# Nanobody mutations against the acetyltransferase NatE

A loop lysine stands out on the target, the N-terminal methionine N(alpha)-acetyltransferase NatE: in the starting model, it sits against a cluster of nanobody aspartates. All structures and binding outcomes here are computed predictions, not measurements.

Target sequence: MIELGDITPHNVKQLKKLNSVIFPVSYNEKFYKDVLTSGDYAKFAFYNDIIVGGVCCRVDSSDNRRRLYIMTLGCLAAYRCLGIGTVMLKHVLKLAETDGHIDSVYLHVQINNDTAMAFYKNFGFEVIETKSSYYKRIEPSDAYVLEKKLK

Starting nanobody: QVQLVETGGGLVQAGGSLRLSCAASGRTSGIYAMAWFRQAPGTEREFVALIDDDGDTDYADSVKGRFVISRDNDKNMAYLQMNSLKSEDTAIYYCGAIDGEGTVRAEFDWYYDYWGQGTQVTVSS

This is the structural model for those sequences.
């Protein structure tokens, strides 16, 4: 009953609404324009035909390496613990592995987010850095950088 | 409601220096971070340096030790001192600013709410 679907110009407003409920940070117009050119790296998650979550990521080609950055991955609080996050993360990891030229997958997580930390560690992500004062106007302000090497 | 204007770009020989300035105007009281990004023809806009309202800085690996970002919060200005310039530093340099509650200090362009129109920097060999 969990399915992934495309994000299009006709439904991207639903992504904006979803993200404003799920995440404590705001995303600007450029973020949503970039999502529309992300292909399979940006998807809605459906539970019984209801949009309940989404994943958005991008390839980071800086410094002569290619890494996949997870910009957002989440679902509505009422739909947590139904495997929706797992479907989204497995999709992203499979795309990165199938690409063959992605060195790792990485993201930032607020240091008090024990649920997210346990989730990503179960998929082989490790803390590689702590970014001081990464978040402004929310506490704690620090973030872990999590990375899963694909080699 | 915030406008950013970059100045200080130009032509310089390799090994030389330039100082870029970014003036912010409008409703600037909520700006928590300012940054420089650059874009060469045919490439994506890439991160150069950021400075937040506490004075904490971060730099791209390619410019560490050569570039220094600073800001004057009273004047709503950000500056990029570029030293030991190389031909690969040739690009349009853009000033960006992060505003709003729950924002992040980030190296990624999608976190920035406001952008200037850019200033060209050309480094000749």
């Amino acid at each position: 009953m969990i399915e992934l679907g495309d994000i299009t110009p006709h439904n991207v407003k639903q992504l904006k609404k979803l993200n404003s409920v799920i995440f404590p940070v705001s995303y600007n117009e450029k973020f949503y324009k970039d999502v529309l050119t992300s292909g399979d790296y940006a998807k809605f998650a459906f539970y019984n035909d209801i949009i309940v979550g989404g994943v958005c990521c991008r390839v980071d080609s800086s410094d002569n390496r290619r890494r996949l950055y997870i910009m957002t991955l989440g679902c509505l609080a009422a739909y947590r613990c139904l495997g929706i996050g797992t479907v989204m993360l497995k999709h992203v990891l499979k795309l990165a592995e199938t690409d063959g030229h992605i060195d790792s997958v990485y993201l930032h997580v607020q240091i008090n987010n024990d649920t997210a930390m346990a989730f990503y560690k179960n998929f082989g992500f490790e803390v590689i850095e702590t970014k001081s004062s990464y978040y402004k106007r929310i506490e704690p302000s620090d973030a872990y950088v999590l990375e899963k090497k694909l080699k | 409601q915030v406008q950013l204007v970059e100045t200080g770009g130009g032509l310089v020989q390799a090994g030389g220096s330039l100082r870029l300035s970014c003036a912010a105007s409008g409703r600037t009281s909520g700006i928590y971070a300012m940054a420089w990004f650059r874009q060469a023809p045919g490439t994506e806009r890439e991160f150069v340096a950021l400075i937040d309202d506490d004075g904490d800085t971060d730099y791209a690996d390619s410019v560490k030790g050569r570039f220094v970002i600073s800001r004057d919060n009273d004047k709503n200005m950000a500056y990029l001192q570029m030293n030991s310039l190389k031909s690969e530093d040739t690009a349009i340099y853009y000033c960006g600013a992060i505003d709003g509650e729950g924002t992040v200090r980030a190296e990624f362009d999608w976190y920035y709410d406001y952008w200037g129109q850019g200033t060209q920097v050309t480094v000749s060999s």

Numbering runs sequentially along each chain, without an antibody scheme. That lysine is target Lys136, and the nanobody's CDR3 supplies most of the remaining interface. Mutations always refer to the nanobody, and each design is compared with the parent sequence, the best so far.

## G30W + E101H

With G30W + E101H, predicted binding suffers. In CDR1, Gly30 has no steady contact, while Glu101 in CDR3 rests against target Arg137. Histidine removes a negative charge beside that arginine, and tryptophan adds bulk, but the variant has no reliable pose to separate these effects. The parent stays.

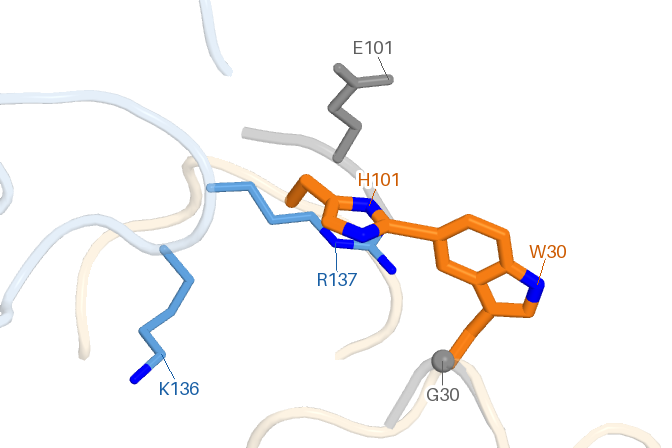
G30W + E101H overlaid on the parent's pose, with old side chains gray, new ones orange and target Lys136 and Arg137 blue. These views use one predicted model apiece and draw its polar contacts as dashes; only those that persist from model to model count as bonds in the text.

## D52K + D54N

The D52K + D54N design is modelled as a far looser binder than the parent. Both CDR2 aspartates form salt bridges with target Lys136. Reversing one charge and neutralizing the other probably makes this patch inhospitable to the lysine. No dependable pose emerges, and the pair is dropped.

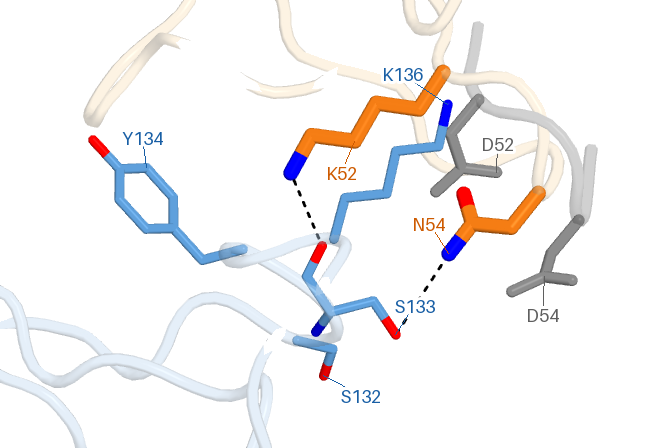
D52K + D54N near target Tyr134 and Lys136.

## G102S + Y112K

The G102S + Y112K substitutions sharply reduce predicted affinity. In the parent's CDR3, Gly102 only grazes target Lys136 and Arg137, and Tyr112 grazes target Asn28. Such faint contacts do not explain the loss, and the variant's placement is uncertain. Neither mutation is kept.

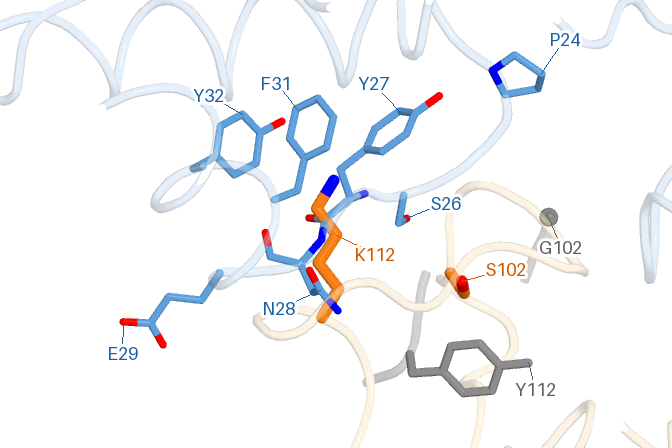
G102S + Y112K overlaid on the parent's pose near target Tyr27 and Asn28.

## R105L + Y112I

Put simply, R105L + Y112I is expected to make the nanobody stick much less tightly. Arg105 in CDR3 lies against target Tyr134, pairs with its backbone and hydrogen-bonds to the backbone of target Ser132. Leucine cannot donate a side-chain hydrogen bond, though losing the ring at 112 may also matter. The pose is unresolved, and the parent stands.

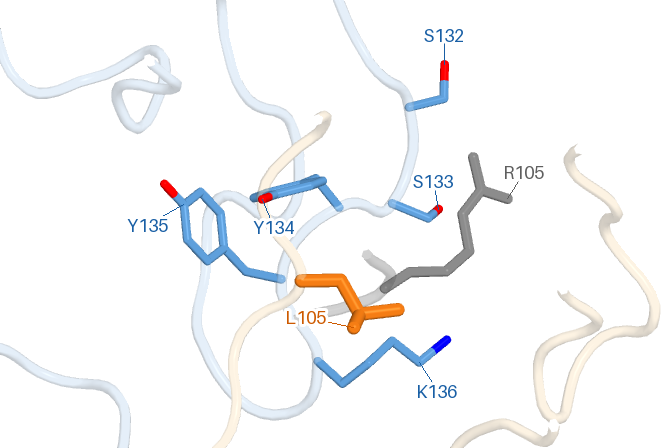
R105L overlaid on the parent's pose beside target Ser132 and Tyr134.

## E107K + F108H

Modelling E107K + F108H suggests much poorer binding. In CDR3, Glu107 forms a salt bridge with target Lys131, and Phe108 nestles against target Tyr69, Tyr106 and His108. Lysine would replace attraction with repulsion, while histidine offers a more polar ring. No trustworthy pose shows which matters more, and the design is discarded.

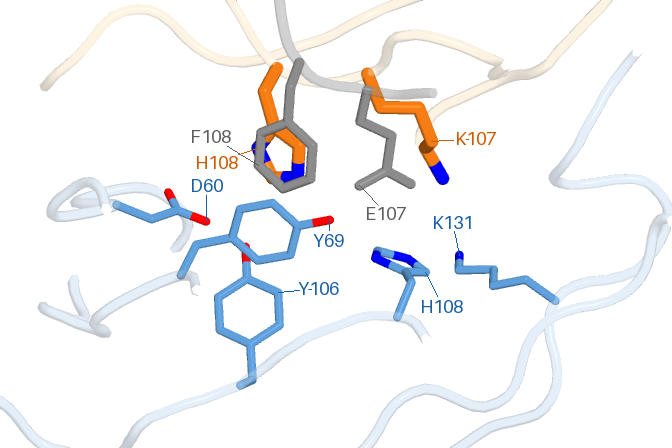
E107K + F108H with target Tyr69, Tyr106 and Lys131.

## F108H + W110F

Here F108H + W110F raises predicted binding. The nanobody's new His108 hydrogen-bonds to target Asp60 and Tyr106, which phenylalanine's side chain cannot do. Nearby, Phe110 retains tryptophan's packing against target Arg58, Tyr69 and Met71. The new bonds plausibly contribute, although neither mutation is tested alone, and E107K now looks the likelier cause of the previous loss. This design becomes the parent.

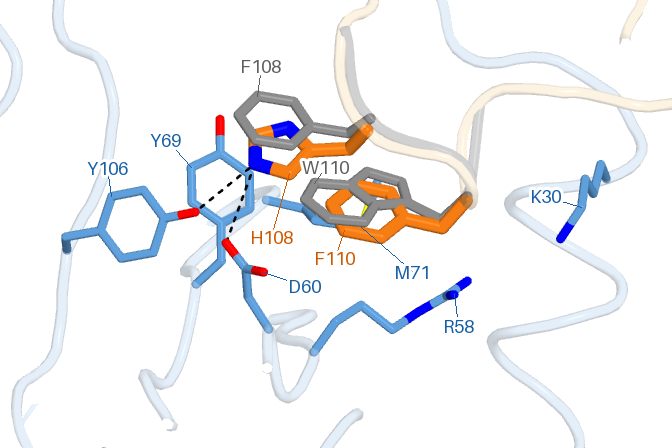
F108H + W110F, with the old binder overlaid on the new pose, near target Arg58, Asp60, Tyr69 and Tyr106.

## E101D + F110V

With E101D + F110V, predicted binding suffers badly. Glu101 now forms a salt bridge with target Arg137, and aspartate keeps the charge but shortens its reach. Valine removes the ring that covers target Arg58, Tyr69 and Met71. Either shortening could hurt, and no firm pose results. The parent is unchanged.

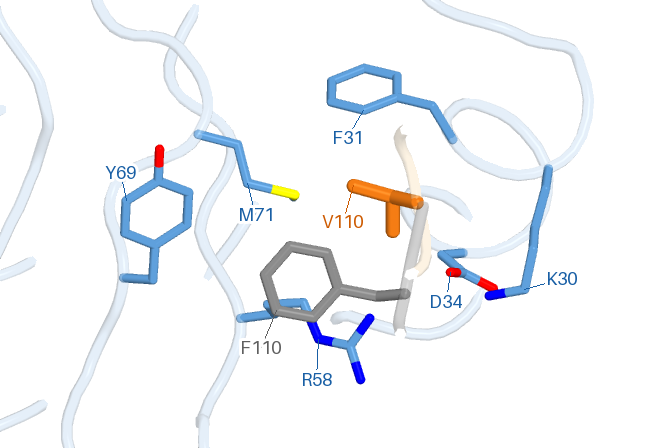
F110V beside target Arg58, Tyr69 and Met71.

## V104I + F110L

The V104I + F110L design is computed to be a much looser binder. Val104 in CDR3 sits against target Tyr134 and Tyr135, and isoleucine adds one carbon. Leucine at 110 is hydrophobic but lacks a flat face. The pose is again uncertain, and this second loss without an aromatic at 110 suggests that the ring matters. The pair is set aside.

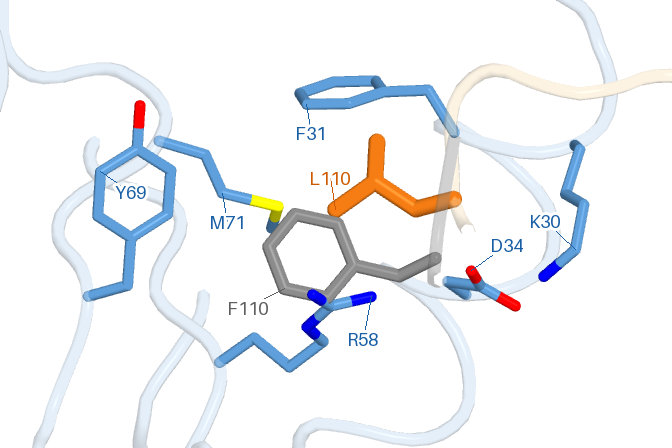
F110L beside target Arg58, Tyr69 and Met71.

## Y32L + Y111I

The Y32L + Y111I substitutions reduce predicted affinity. In CDR1, Tyr32 leans on target Lys136, which leucine only brushes. Ile111 in CDR3 keeps the backbone hydrogen bond to target Asn28 and adds packing on target Tyr27. Elsewhere, nanobody Thr103 loses target Val25 and Ser26, and nanobody His108 loses its bond to target Tyr106, so a shifted loop may be responsible. The parent stays.

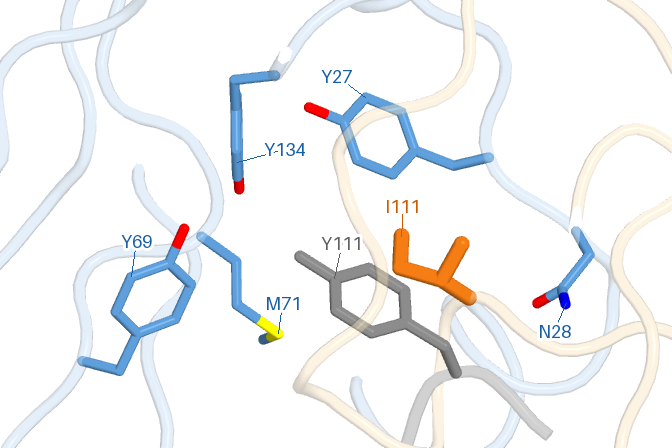
Y111I near target Tyr27 and Asn28.

## Y112M + D113Q

In the model, Y112M + D113Q makes the nanobody stick far less tightly. Tyr112 hardly reaches target Lys30, while Asp113, late in CDR3, hydrogen-bonds to target Asn28. The longer, neutral glutamine may disturb that bond, or Tyr112 may support the loop's shape. Without a credible pose the cause stays open, and both mutations are dropped.

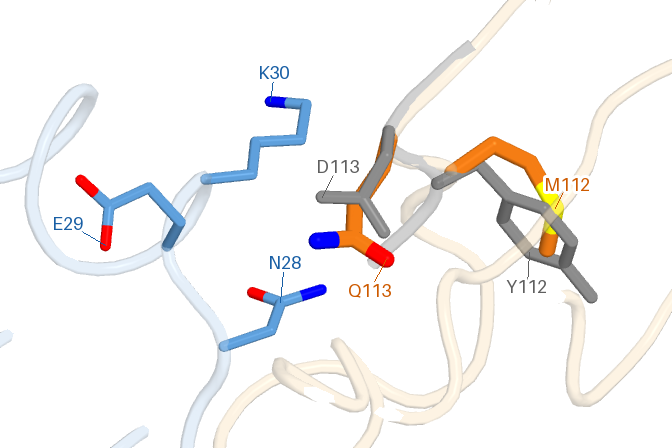
Y112M + D113Q overlaid on the parent's pose near target Asn28 and Lys30.

## Y32N + F110W

Modelling Y32N + F110W suggests better binding. Asn32 gives up the contact with target Lys136, so that packing appears dispensable. The restored Trp110 covers target Arg58, Tyr69 and Met71 and extends to Asp60. Nanobody Tyr111 gains target Met71 while losing its bond to target Asn28. The broader ring may help, though its effect is not isolated. Both mutations carry forward.

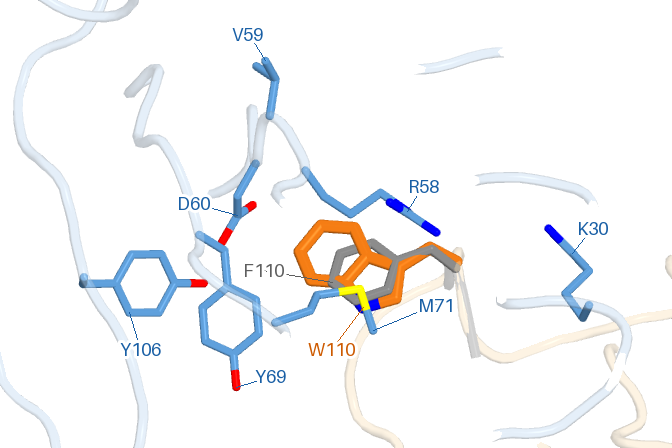
F110W with target Arg58, Asp60, Tyr69 and Met71.

## E101Q + Y112W

Here E101Q + Y112W lowers predicted binding steeply. Neutral Gln101 loses the salt bridge to target Arg137, and its backbone bonds to target Ser26 instead. Trp112, like tyrosine, only skims target Lys30. Nanobody Trp110 and Tyr111 gain backbone hydrogen bonds, but both leave target Met71. The lost charge pair and packing could each contribute, and the parent is retained.

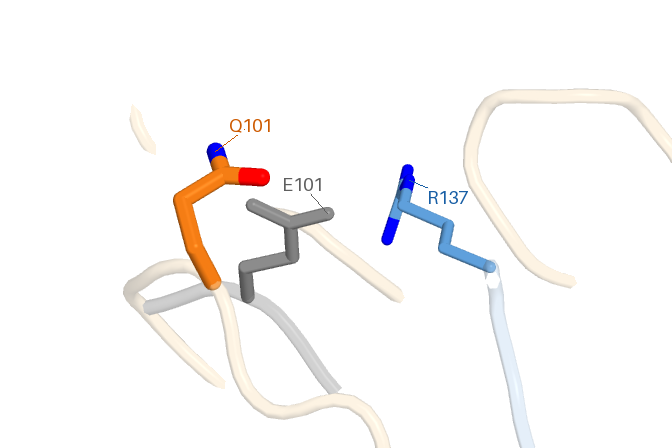
E101Q near target Arg137.

## G102I + D113S

With G102I + D113S, predicted binding improves. Ile102, like glycine, only grazes target Lys136 and Arg137, and Ser113 has less contact with target Lys30 than aspartate does. The gains lie elsewhere: the backbones of nanobody Asp99 and Trp110 bond to target Asn28 and Lys30, respectively, although nanobody Thr103 loses a bond to target Ser26. The loop may be settling differently. This design is the new parent.

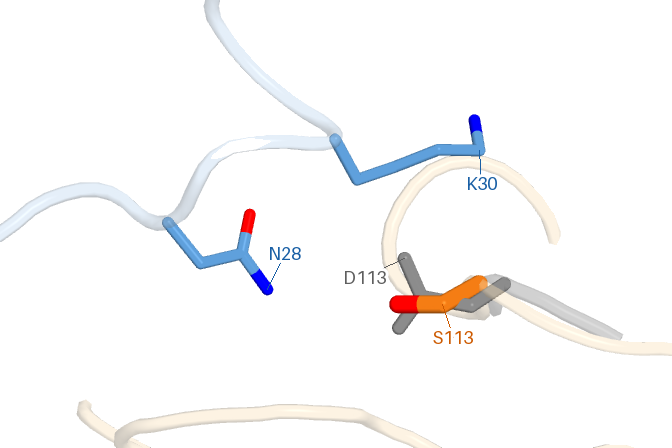
D113S near target Asn28 and Lys30.

## E107K + H108F

The E107K + H108F design is predicted to be a far looser binder. Glu107 only lightly touches target Lys131 in this parent, but lysine brings like charges together. Phe108 rests on target Asp60, giving up histidine's hydrogen bonds to it and to target Tyr106. Both changes plausibly hurt, and neither is kept.

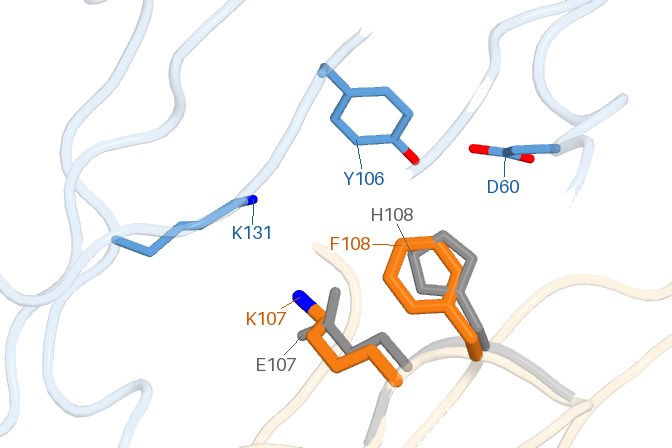
E107K + H108F with target Asp60, Tyr106 and Lys131.

## T103L + R105W

The T103L + R105W substitutions greatly reduce expected affinity. Thr103 contacts target Val25 and pairs with the backbone of target Lys136, whereas Leu103 holds no steady contact. Trp105 abandons target Tyr134 for a patch including target Tyr27, Phe31, Tyr69 and Met71. Nanobody Glu101 also loses its salt bridge. The new packing apparently cannot replace the loop's backbone pairing, and the parent stands.

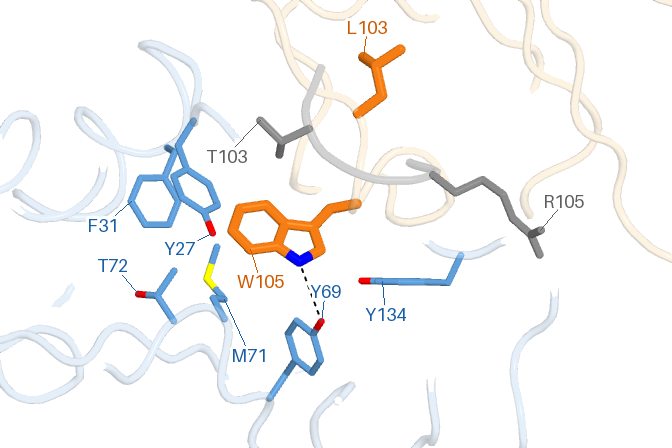
T103L + R105W, with the old binder overlaid on the new pose, near target Tyr27, Tyr69, Met71 and Tyr134.

## V104I

Put simply, V104I is predicted to make the nanobody stick more tightly. Isoleucine keeps target Tyr134 and Tyr135 and also reaches Val25, probably filling the space better. Nanobody Ile102 now lies against target Tyr27 and Asn28, and nanobody Thr103 pairs with the backbone of target Ser26, though some contacts are lost, including that of Trp110 with target Met71. This lone mutation is kept, and it points to F110L as the earlier liability, albeit in a different parent.

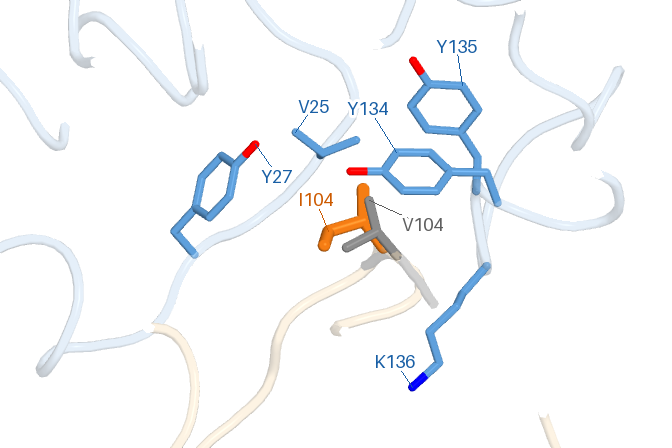
V104I among target Val25, Tyr134 and Tyr135.

## What the predictions favor on NatE

The best design carries Y32N + G102I + V104I + F108H + D113S. It is predicted to bind far better than the starting nanobody, with a confidently modelled interface.

Final nanobody: QVQLVETGGGLVQAGGSLRLSCAASGRTSGINAMAWFRQAPGTEREFVALIDDDGDTDYADSVKGRFVISRDNDKNMAYLQMNSLKSEDTAIYYCGAIDGEITIRAEHDWYYSYWGQGTQVTVSS

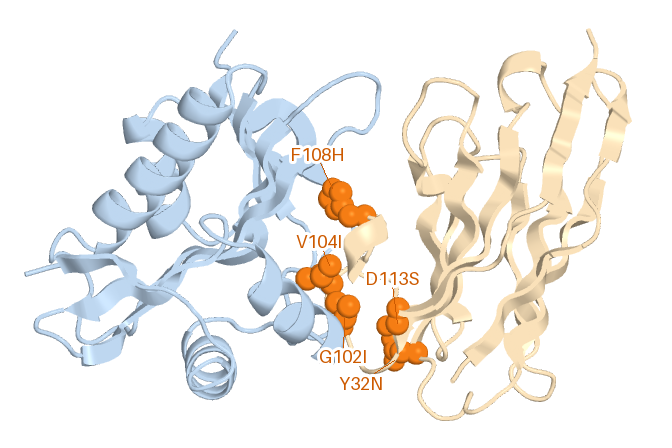
The final complex, with the target pale blue, the nanobody pale orange and side chains that differ from the start as orange spheres.

The predictions favor a CDR3 whose Thr103 and Arg105 pair with the target's backbone at Lys136 and Tyr134. Between them, isoleucine at 104 fits against target Val25, Tyr134 and Tyr135, the only gain traced to a single mutation. Nanobody position 108 suits histidine, which bonds to target Tyr106, and 110 suits an aromatic ring over target Arg58 and Tyr69.

The target's basic residues call for acidic partners on the nanobody: Asp52 for Lys136, Asp58 and Glu107 for Lys131, and Glu101 for Arg137. The models disfavor lysine at 52 or 107, aliphatic residues at 110, and replacing Glu101, Arg105 or Tyr112. Those warnings all come from paired mutations, and the sparse target contacts of Tyr112 do not explain its apparent importance.